Researcher: The target is a STAS/SEC14 domain-containing protein from Hymenobacter, or possibly one domain of it: MTLFENEAGRLSENAAACYLRLDWQDAHPSDESTRQLLEQLLLALRQRQWHNVLYHQQRRGTLSIAVSAWVALDWLPRAVQAGYHRGAIILSRDMQTRLDTTVIGRQYSSRSTLPVYRFFEHEAEALAWLLAAPAPTPAPERIEYPLLGIPPAE

The starting design is a 65-residue minibinder: SRRLTREQARQRMQALYEDFEIVLARIEALEARGEDTDEPKREYRHLMRMMRELAREVERRFPRQ

The two are predicted to dock like this:
Amino acid sequence: MTLFENEAGRLSENAAACYLRLDWQDAHPSDESTRQLLEQLLLALRQRQWHNVLYHQQRRGTLSIAVSAWVALDWLPRAVQAGYHRGAIILSRDMQTRLDTTVIGRQYSSRSTLPVYRFFEHEAEALAWLLAAPAPTPAPERIEYPLLGIPPAE
Amino acid sequence: SRRLTREQARQRMQALYEDFEIVLARIEALEARGEDTDEPKREYRHLMRMMRELAREVERRFPRQ
Repeated sequence: MTLFENEAGRLSENAAACYLRLDWQDAHPSDESTRQLLEQLLLALRQRQWHNVLYHQQRRGTLSIAVSAWVALDWLPRAVQAGYHRGAIILSRDMQTRLDTTVIGRQYSSRSTLPVYRFFEHEAEALAWLLAAPAPTPAPERIEYPLLGIPPAE
Repeated sequence: SRRLTREQARQRMQALYEDFEIVLARIEALEARGEDTDEPKREYRHLMRMMRELAREVERRFPRQ
């Protein structure tokens, strides 16, 4: 059920499983449309008192530095206060987009007051994790830096 | 030559990650005291630019084929 849509993407709900879904649609979304989409996601989390978000980022391009920093430094803290706890991210097949998204997500995944993020290739895996019973304590995530893909020194 | 090596890229990425943690901790501390955060937020954006530049250099030097 679609709650909001603009040039950056579509926000929808799955009421049966109590999660929100954000489908990114623009390779180069404007700062304004991106902020608006994420503010609507925050509003929906508050109104429903839900904790879980599925992000489809297969088509998303790199956000501006200003918006990316705003997500990390302003939007995420406000979303956490609203009850946001779990994000499943279906990564783009584009290597640059995957690396940017992974880097930002990994900076926050180890902090106890921020949402737990997991990255997936396919929706079925993402939903299985997102809808599973919460782990008693989030394990510290060992995150490789996929951008570098660098094997250990021989 | 002057090109980035794989080991240099790994070391720079690790250093950037550590710097991100420091800047985030500083922002949180200032917010807890109600103090201005403009300077460390500018530093955060600078680190993001550096990381994105490193990512682009890595893609140029080590393209997937």

Where does it sit?

Modeller: Its two helices cover a mostly helical site, including target I65, A69, L73, V103, Q107 and R111, and reach the tail around Y145. All structures and outcomes here are computed predictions, with no assay behind them.

Researcher: Binder Q14 grazes target Y145, and E28 packs against and salt-bridges target R111. Tell me what Q14W with E28D does to affinity.

Modeller: It lowers predicted affinity. W14 packs against Y145 and D28 keeps the bridge, but the packing on R111 goes, as do binder M48's contacts with target S68 and A69. Shorter aspartate may fit less snugly, though either swap could be responsible.

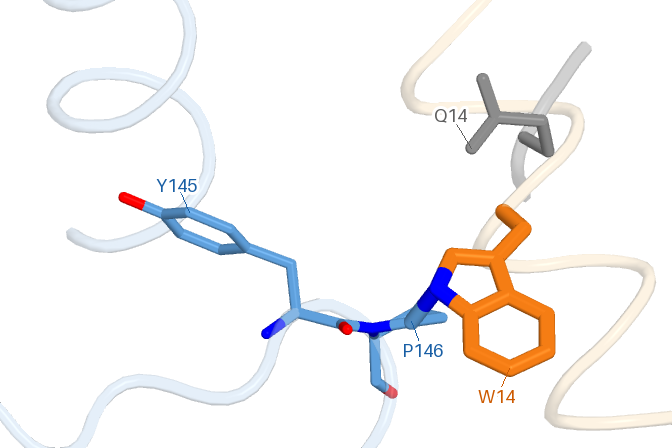
Q14W beside target Y145 and P146, with the old side chain gray, the new one orange and target residues blue. The close-ups each come from a single predicted structure, whose polar contacts are dashed; some don't hold up in repeat predictions, and the text doesn't count them.

Researcher: Binder R6 brushes target I150, and E21 brushes target S110. Do R6Q and E21T make a better or worse binder?

Modeller: A far worse one, with no reliable pose predicted. Both swaps remove a charge, but such faint contacts don't explain the drop.

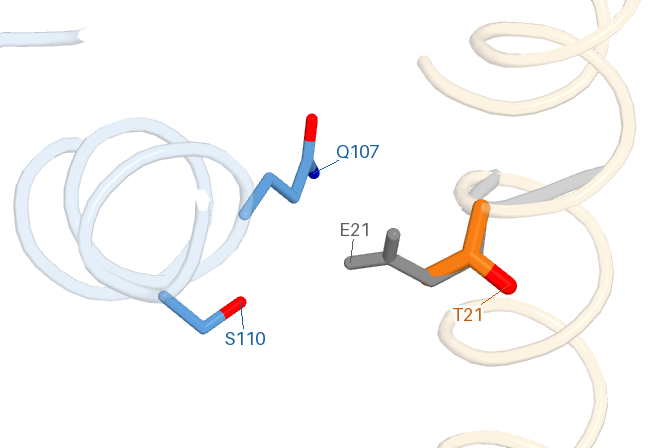
E21T overlaid on the working design's pose, near target Q107 and S110.

Researcher: Binder F20 rests against target Q107. Does F20Y, together with E21D, weaken binding?

Modeller: Yes, sharply in the prediction, which finds no dependable placement. The added hydroxyl or the shorter acid could be at fault.

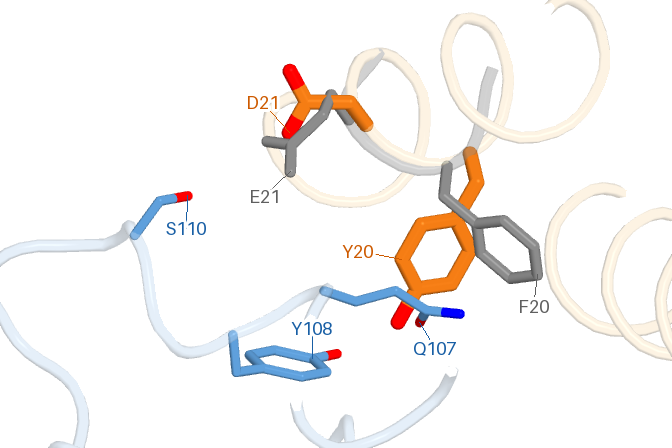
F20Y and E21D overlaid on the working design's pose, near target Q107, Y108 and S110.

Researcher: I only have budget for candidates that improve binding. Binder L24 packs against target R111; does L24F qualify?

Modeller: It qualifies; predicted binding goes up, and this becomes the working design. F24 touches target L73, Q107, Y108 and R111, so the broader ring probably fills space that leucine leaves open. Binder Y17 also gains target T102.

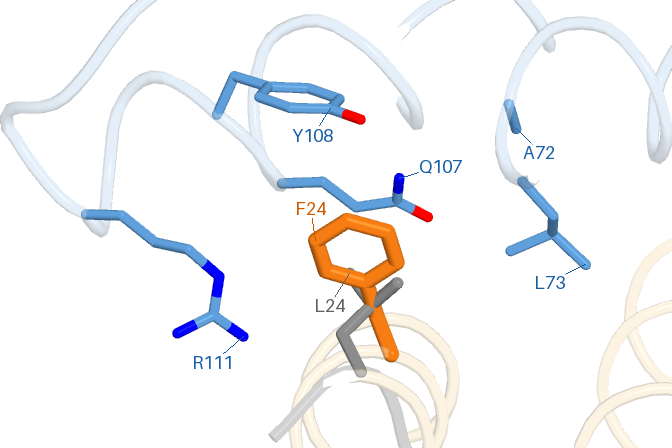
L24F among target L73, Q107, Y108 and R111.

Researcher: Binder F20 now contacts target V103. Binder R64 hydrogen-bonds to target R93's backbone, touches L147 and lies near the like-charged R98. Does F20M with R64E undermine the working design?

Modeller: Yes, severely, as modelled. The binder sits differently, with M20 on target L127 and E64 salt-bridging target R118. Those contacts apparently can't replace the original fit.

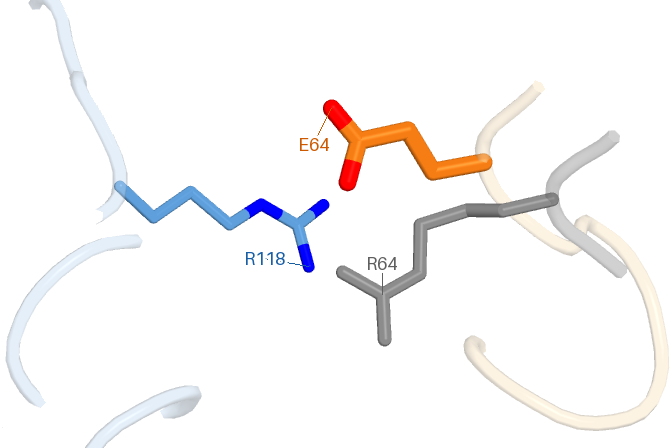
R64E near target R118, with the two binders superimposed.

Researcher: F20L alone, at that V103 contact: keep or toss?

Modeller: Toss; predicted binding worsens greatly. The pose shifts, L20 finds no lasting partner, and the binder loses contacts with target T102 and I65. Phenylalanine's shape may seat both helices.

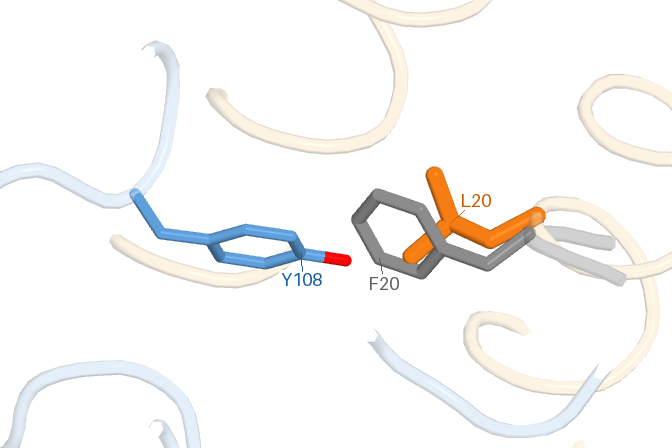
F20L near target Y108, with the two binders superimposed.

Researcher: Binder Y17 lies against target T102, V103 and R106. What does Y17H do to affinity?

Modeller: Predicted affinity is about unchanged, so Y17 stays. Histidine keeps V103 and R106 and trades T102 for target Y145, suggesting that a smaller ring can serve.

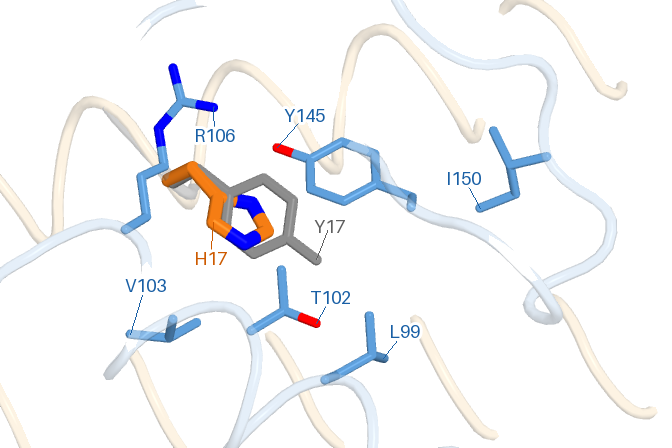
Y17H amid target T102, V103, R106 and Y145.

Researcher: Binder Q14 has no consistent target contact at this stage. Is Q14M better or worse?

Modeller: Far worse, with no trustworthy pose predicted. The contacts offer no explanation.

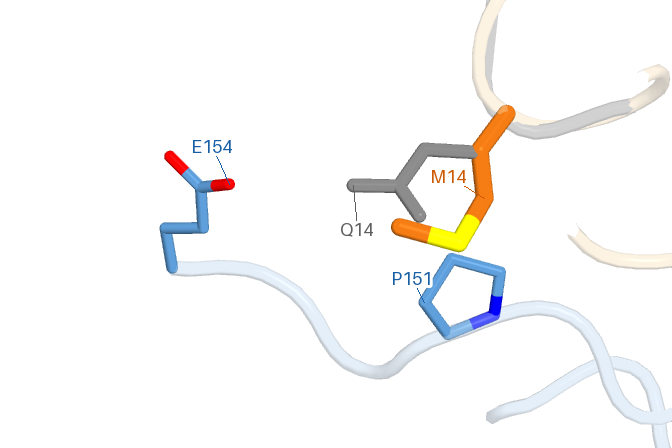
Q14M overlaid on the working design's pose, near target P151 and E154.

Researcher: Binder E28 salt-bridges target R111. Binder R52 salt-bridges target D100, touches I65, and hydrogen-bonds to S68, Q96 and the L63 backbone. Does E28A with R52F weaken binding?

Modeller: Yes, heavily; the modelled complex has no reliable arrangement. Neither new side chain can form those polar bonds, which is the likely cause, though their shares can't be separated.

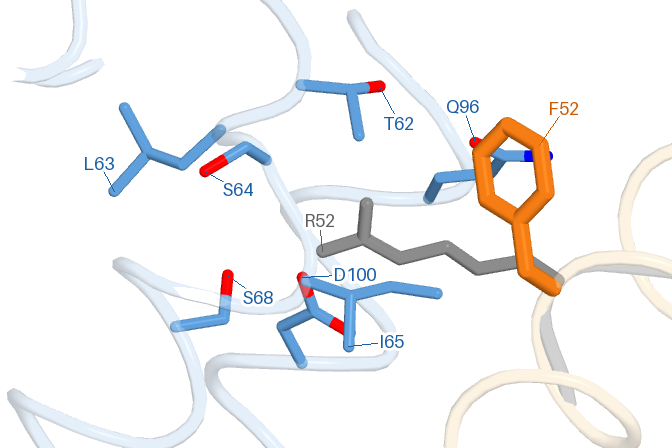
R52F overlaid on the working design's pose, near target L63, S68, Q96 and D100.

Researcher: Binder R10 skims target L148, I150, P151 and P152. Does R10K earn a place in my budget?

Modeller: It doesn't; predicted binding is flat. Lysine packs against L148 and I150, apparently a fair substitute for arginine's light contacts.

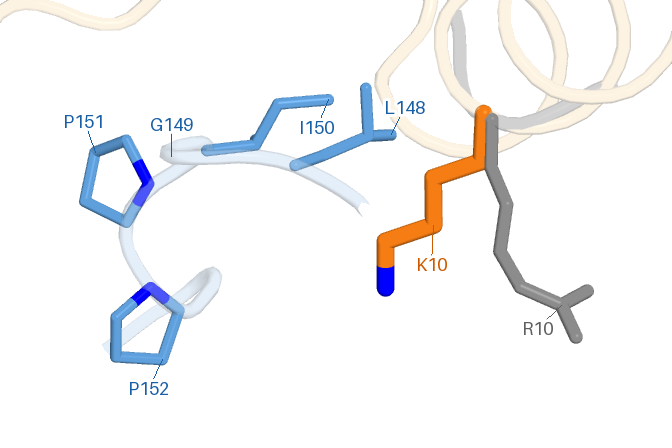
R10K beside target L148, I150, P151 and P152.

Researcher: Binder F20 meets target V103, and F24 meets target L73, Q107, Y108 and R111. Do F20L and F24L undermine that?

Modeller: Yes, drastically, leaving no convincing predicted pose. Both rings are gone, which fits the earlier preference for phenylalanine over leucine at each position.

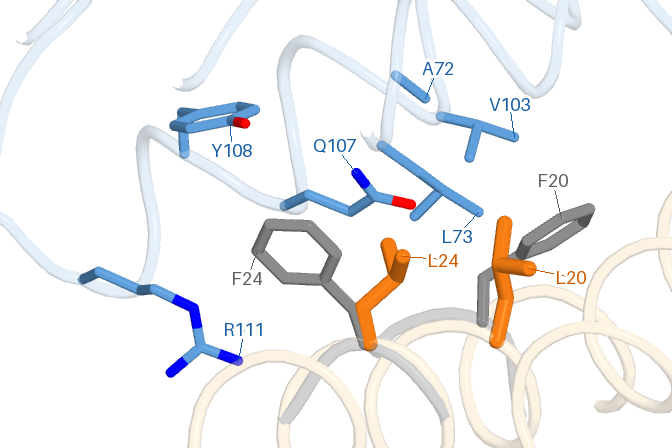
F20L and F24L overlaid on the working design's pose, near target L73, V103, Y108 and R111.

Researcher: Binder R10 has those light tail contacts, and M48 packs against target I65, S68 and A69. R10Y with M48F: keep or toss?

Modeller: Keep; predicted binding improves, and both enter the working design. Y10 hydrogen-bonds to target I143's backbone and packs against Y145 and L148. F48 retains I65 and S68, gives up A69, and reaches D100 and I104. Binder Y17 adds a hydrogen bond to target T102. Either ring could be helping by covering more nonpolar surface.

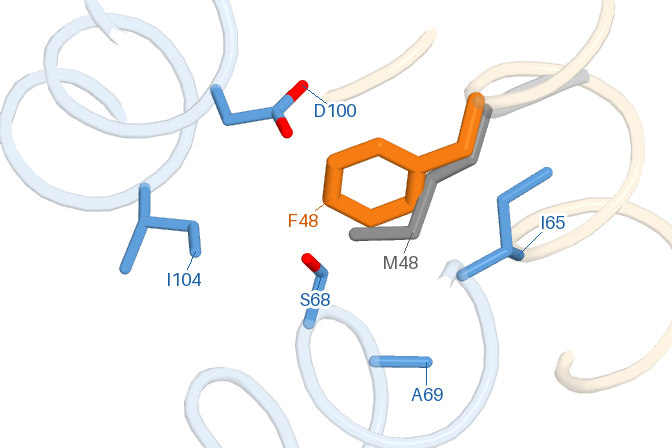
M48F among target I65, S68, D100 and I104.

Researcher: Binder E21 now salt-bridges target R106 and hydrogen-bonds to S110. Tell me what E21Y does to affinity.

Modeller: It lowers predicted affinity steeply, and no pose is dependable. Tyrosine lacks the charge that probably holds R106.

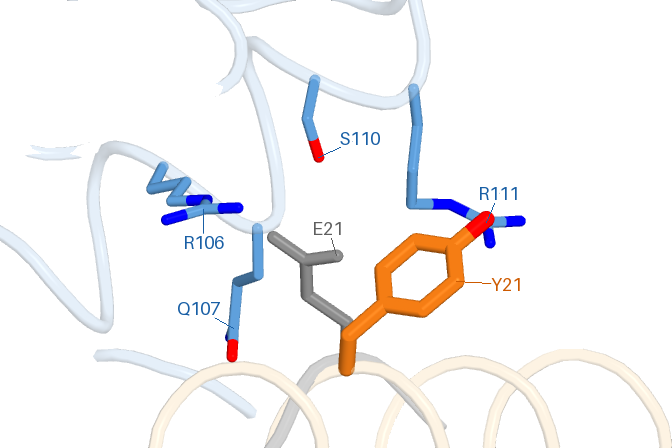
E21Y overlaid on the working design's pose, near target R106 and S110.

Researcher: Binder R49 leans on target I65. Better or worse with R49L?

Modeller: Neither; predicted binding stays comparable, and R49 remains. Leucine also touches I65, so that contact seems to need no charge.

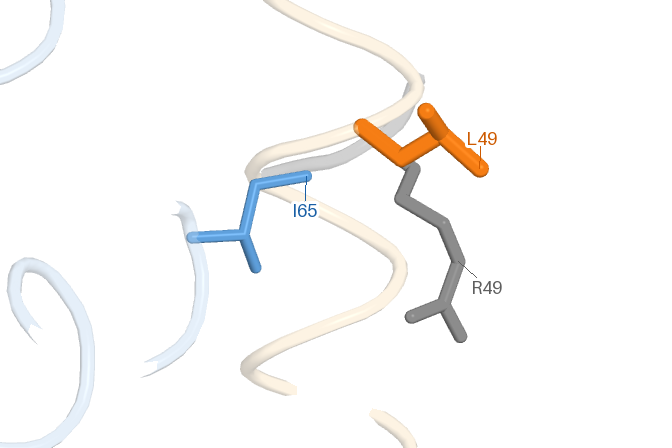
R49L against target I65.

Researcher: Binder F24 has its four partners, while E59 touches target M95 near the like-charged D94. Does F24N with E59K weaken binding?

Modeller: Yes, greatly, as predicted. The pose shifts: N24 hydrogen-bonds to target Q107 and touches S110, but loses L73, Y108 and R111. K59 holds nothing consistently, and binder Y10 leaves target Y145. Losing the ring is a plausible cause, though the swaps come together.

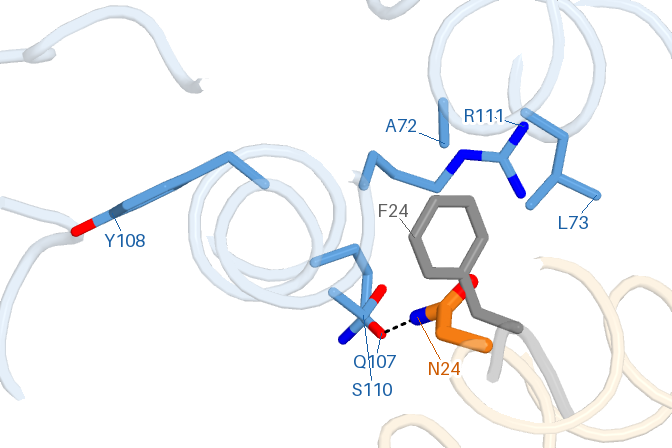
F24N among target L73, Q107, Y108, S110 and R111.

Researcher: Binder Y10 engages target I143, Y145 and L148, and E59 still touches target M95. Does Y10R with E59Q qualify for my budget?

Modeller: It doesn't; predicted binding is about level. R10 hydrogen-bonds to target P151's backbone and touches P152 and A153, while Q59 keeps M95 without the charge clash. Binder Y17 loses its bond to target T102. Gains and losses may cancel, or Y10 may be dispensable.

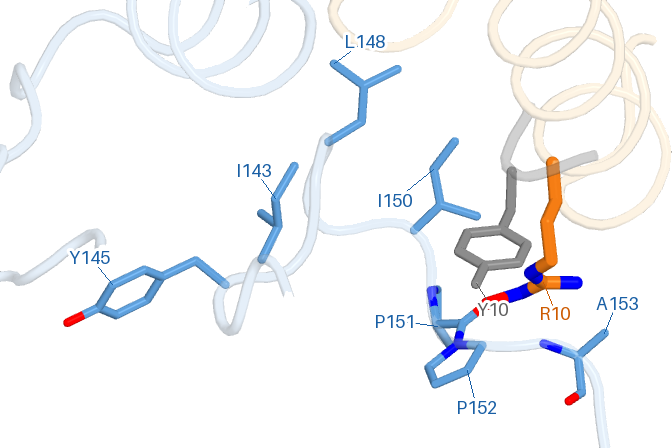
Y10R along the target's tail, including I143, Y145, P151 and A153.

Researcher: Does E21V undermine the working design, where E21 bonds to target R106 and S110?

Modeller: Yes, severely, with no credible pose predicted. Valine can make neither bond. Since the candidate carrying aspartate also fares poorly, reach may matter alongside charge, although that one includes F20Y.

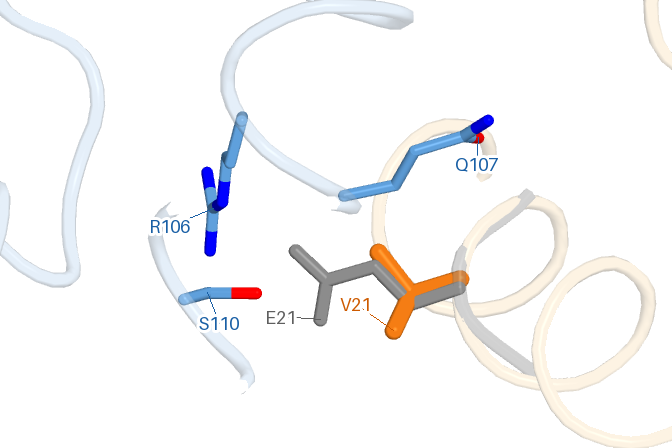
E21V overlaid on the working design's pose, near target R106, Q107 and S110.

Researcher: Which design is best overall?

Modeller: The one with R10Y, L24F and M48F, predicted to bind better than the start and with a confident interface: SRRLTREQAYQRMQALYEDFEIVFARIEALEARGEDTDEPKREYRHLFRMMRELAREVERRFPRQ

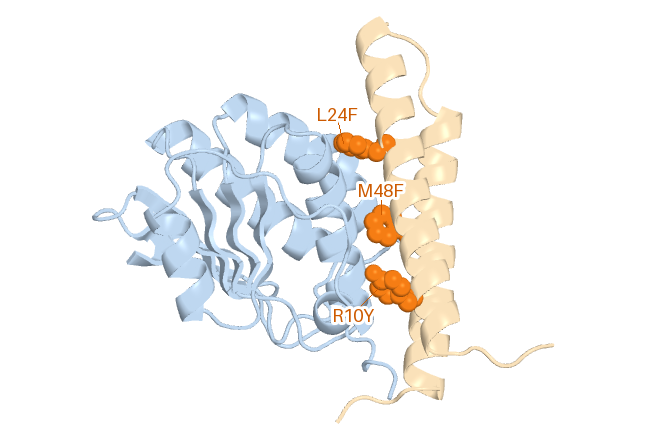
The final complex, with the target pale blue, the binder pale orange and the changed side chains as orange spheres.

Researcher: What does this target want from a binder?

Modeller: The predictions favor an aromatic core: binder F20 on target V103, and F24 among target L73, Q107, Y108 and R111. F48 beside target I65 and I104, and Y10 on the tail, help as a pair. Binder Y44 and M51, never swapped, add packing.

Around that core they favor long charged side chains, most clearly binder E21 facing target R106. Binder E28 pairs with target R111 and R52 with target D100, though those are only changed in combinations. Binder Q14, which finally hydrogen-bonds to target R106 and the I143 backbone, is also worth keeping.

Binder positions 10, 17 and 49 tolerate lysine, histidine and leucine respectively. The predictions argue against shrinking the rings at 20 and 24, replacing glutamate at 21, or putting methionine at 14.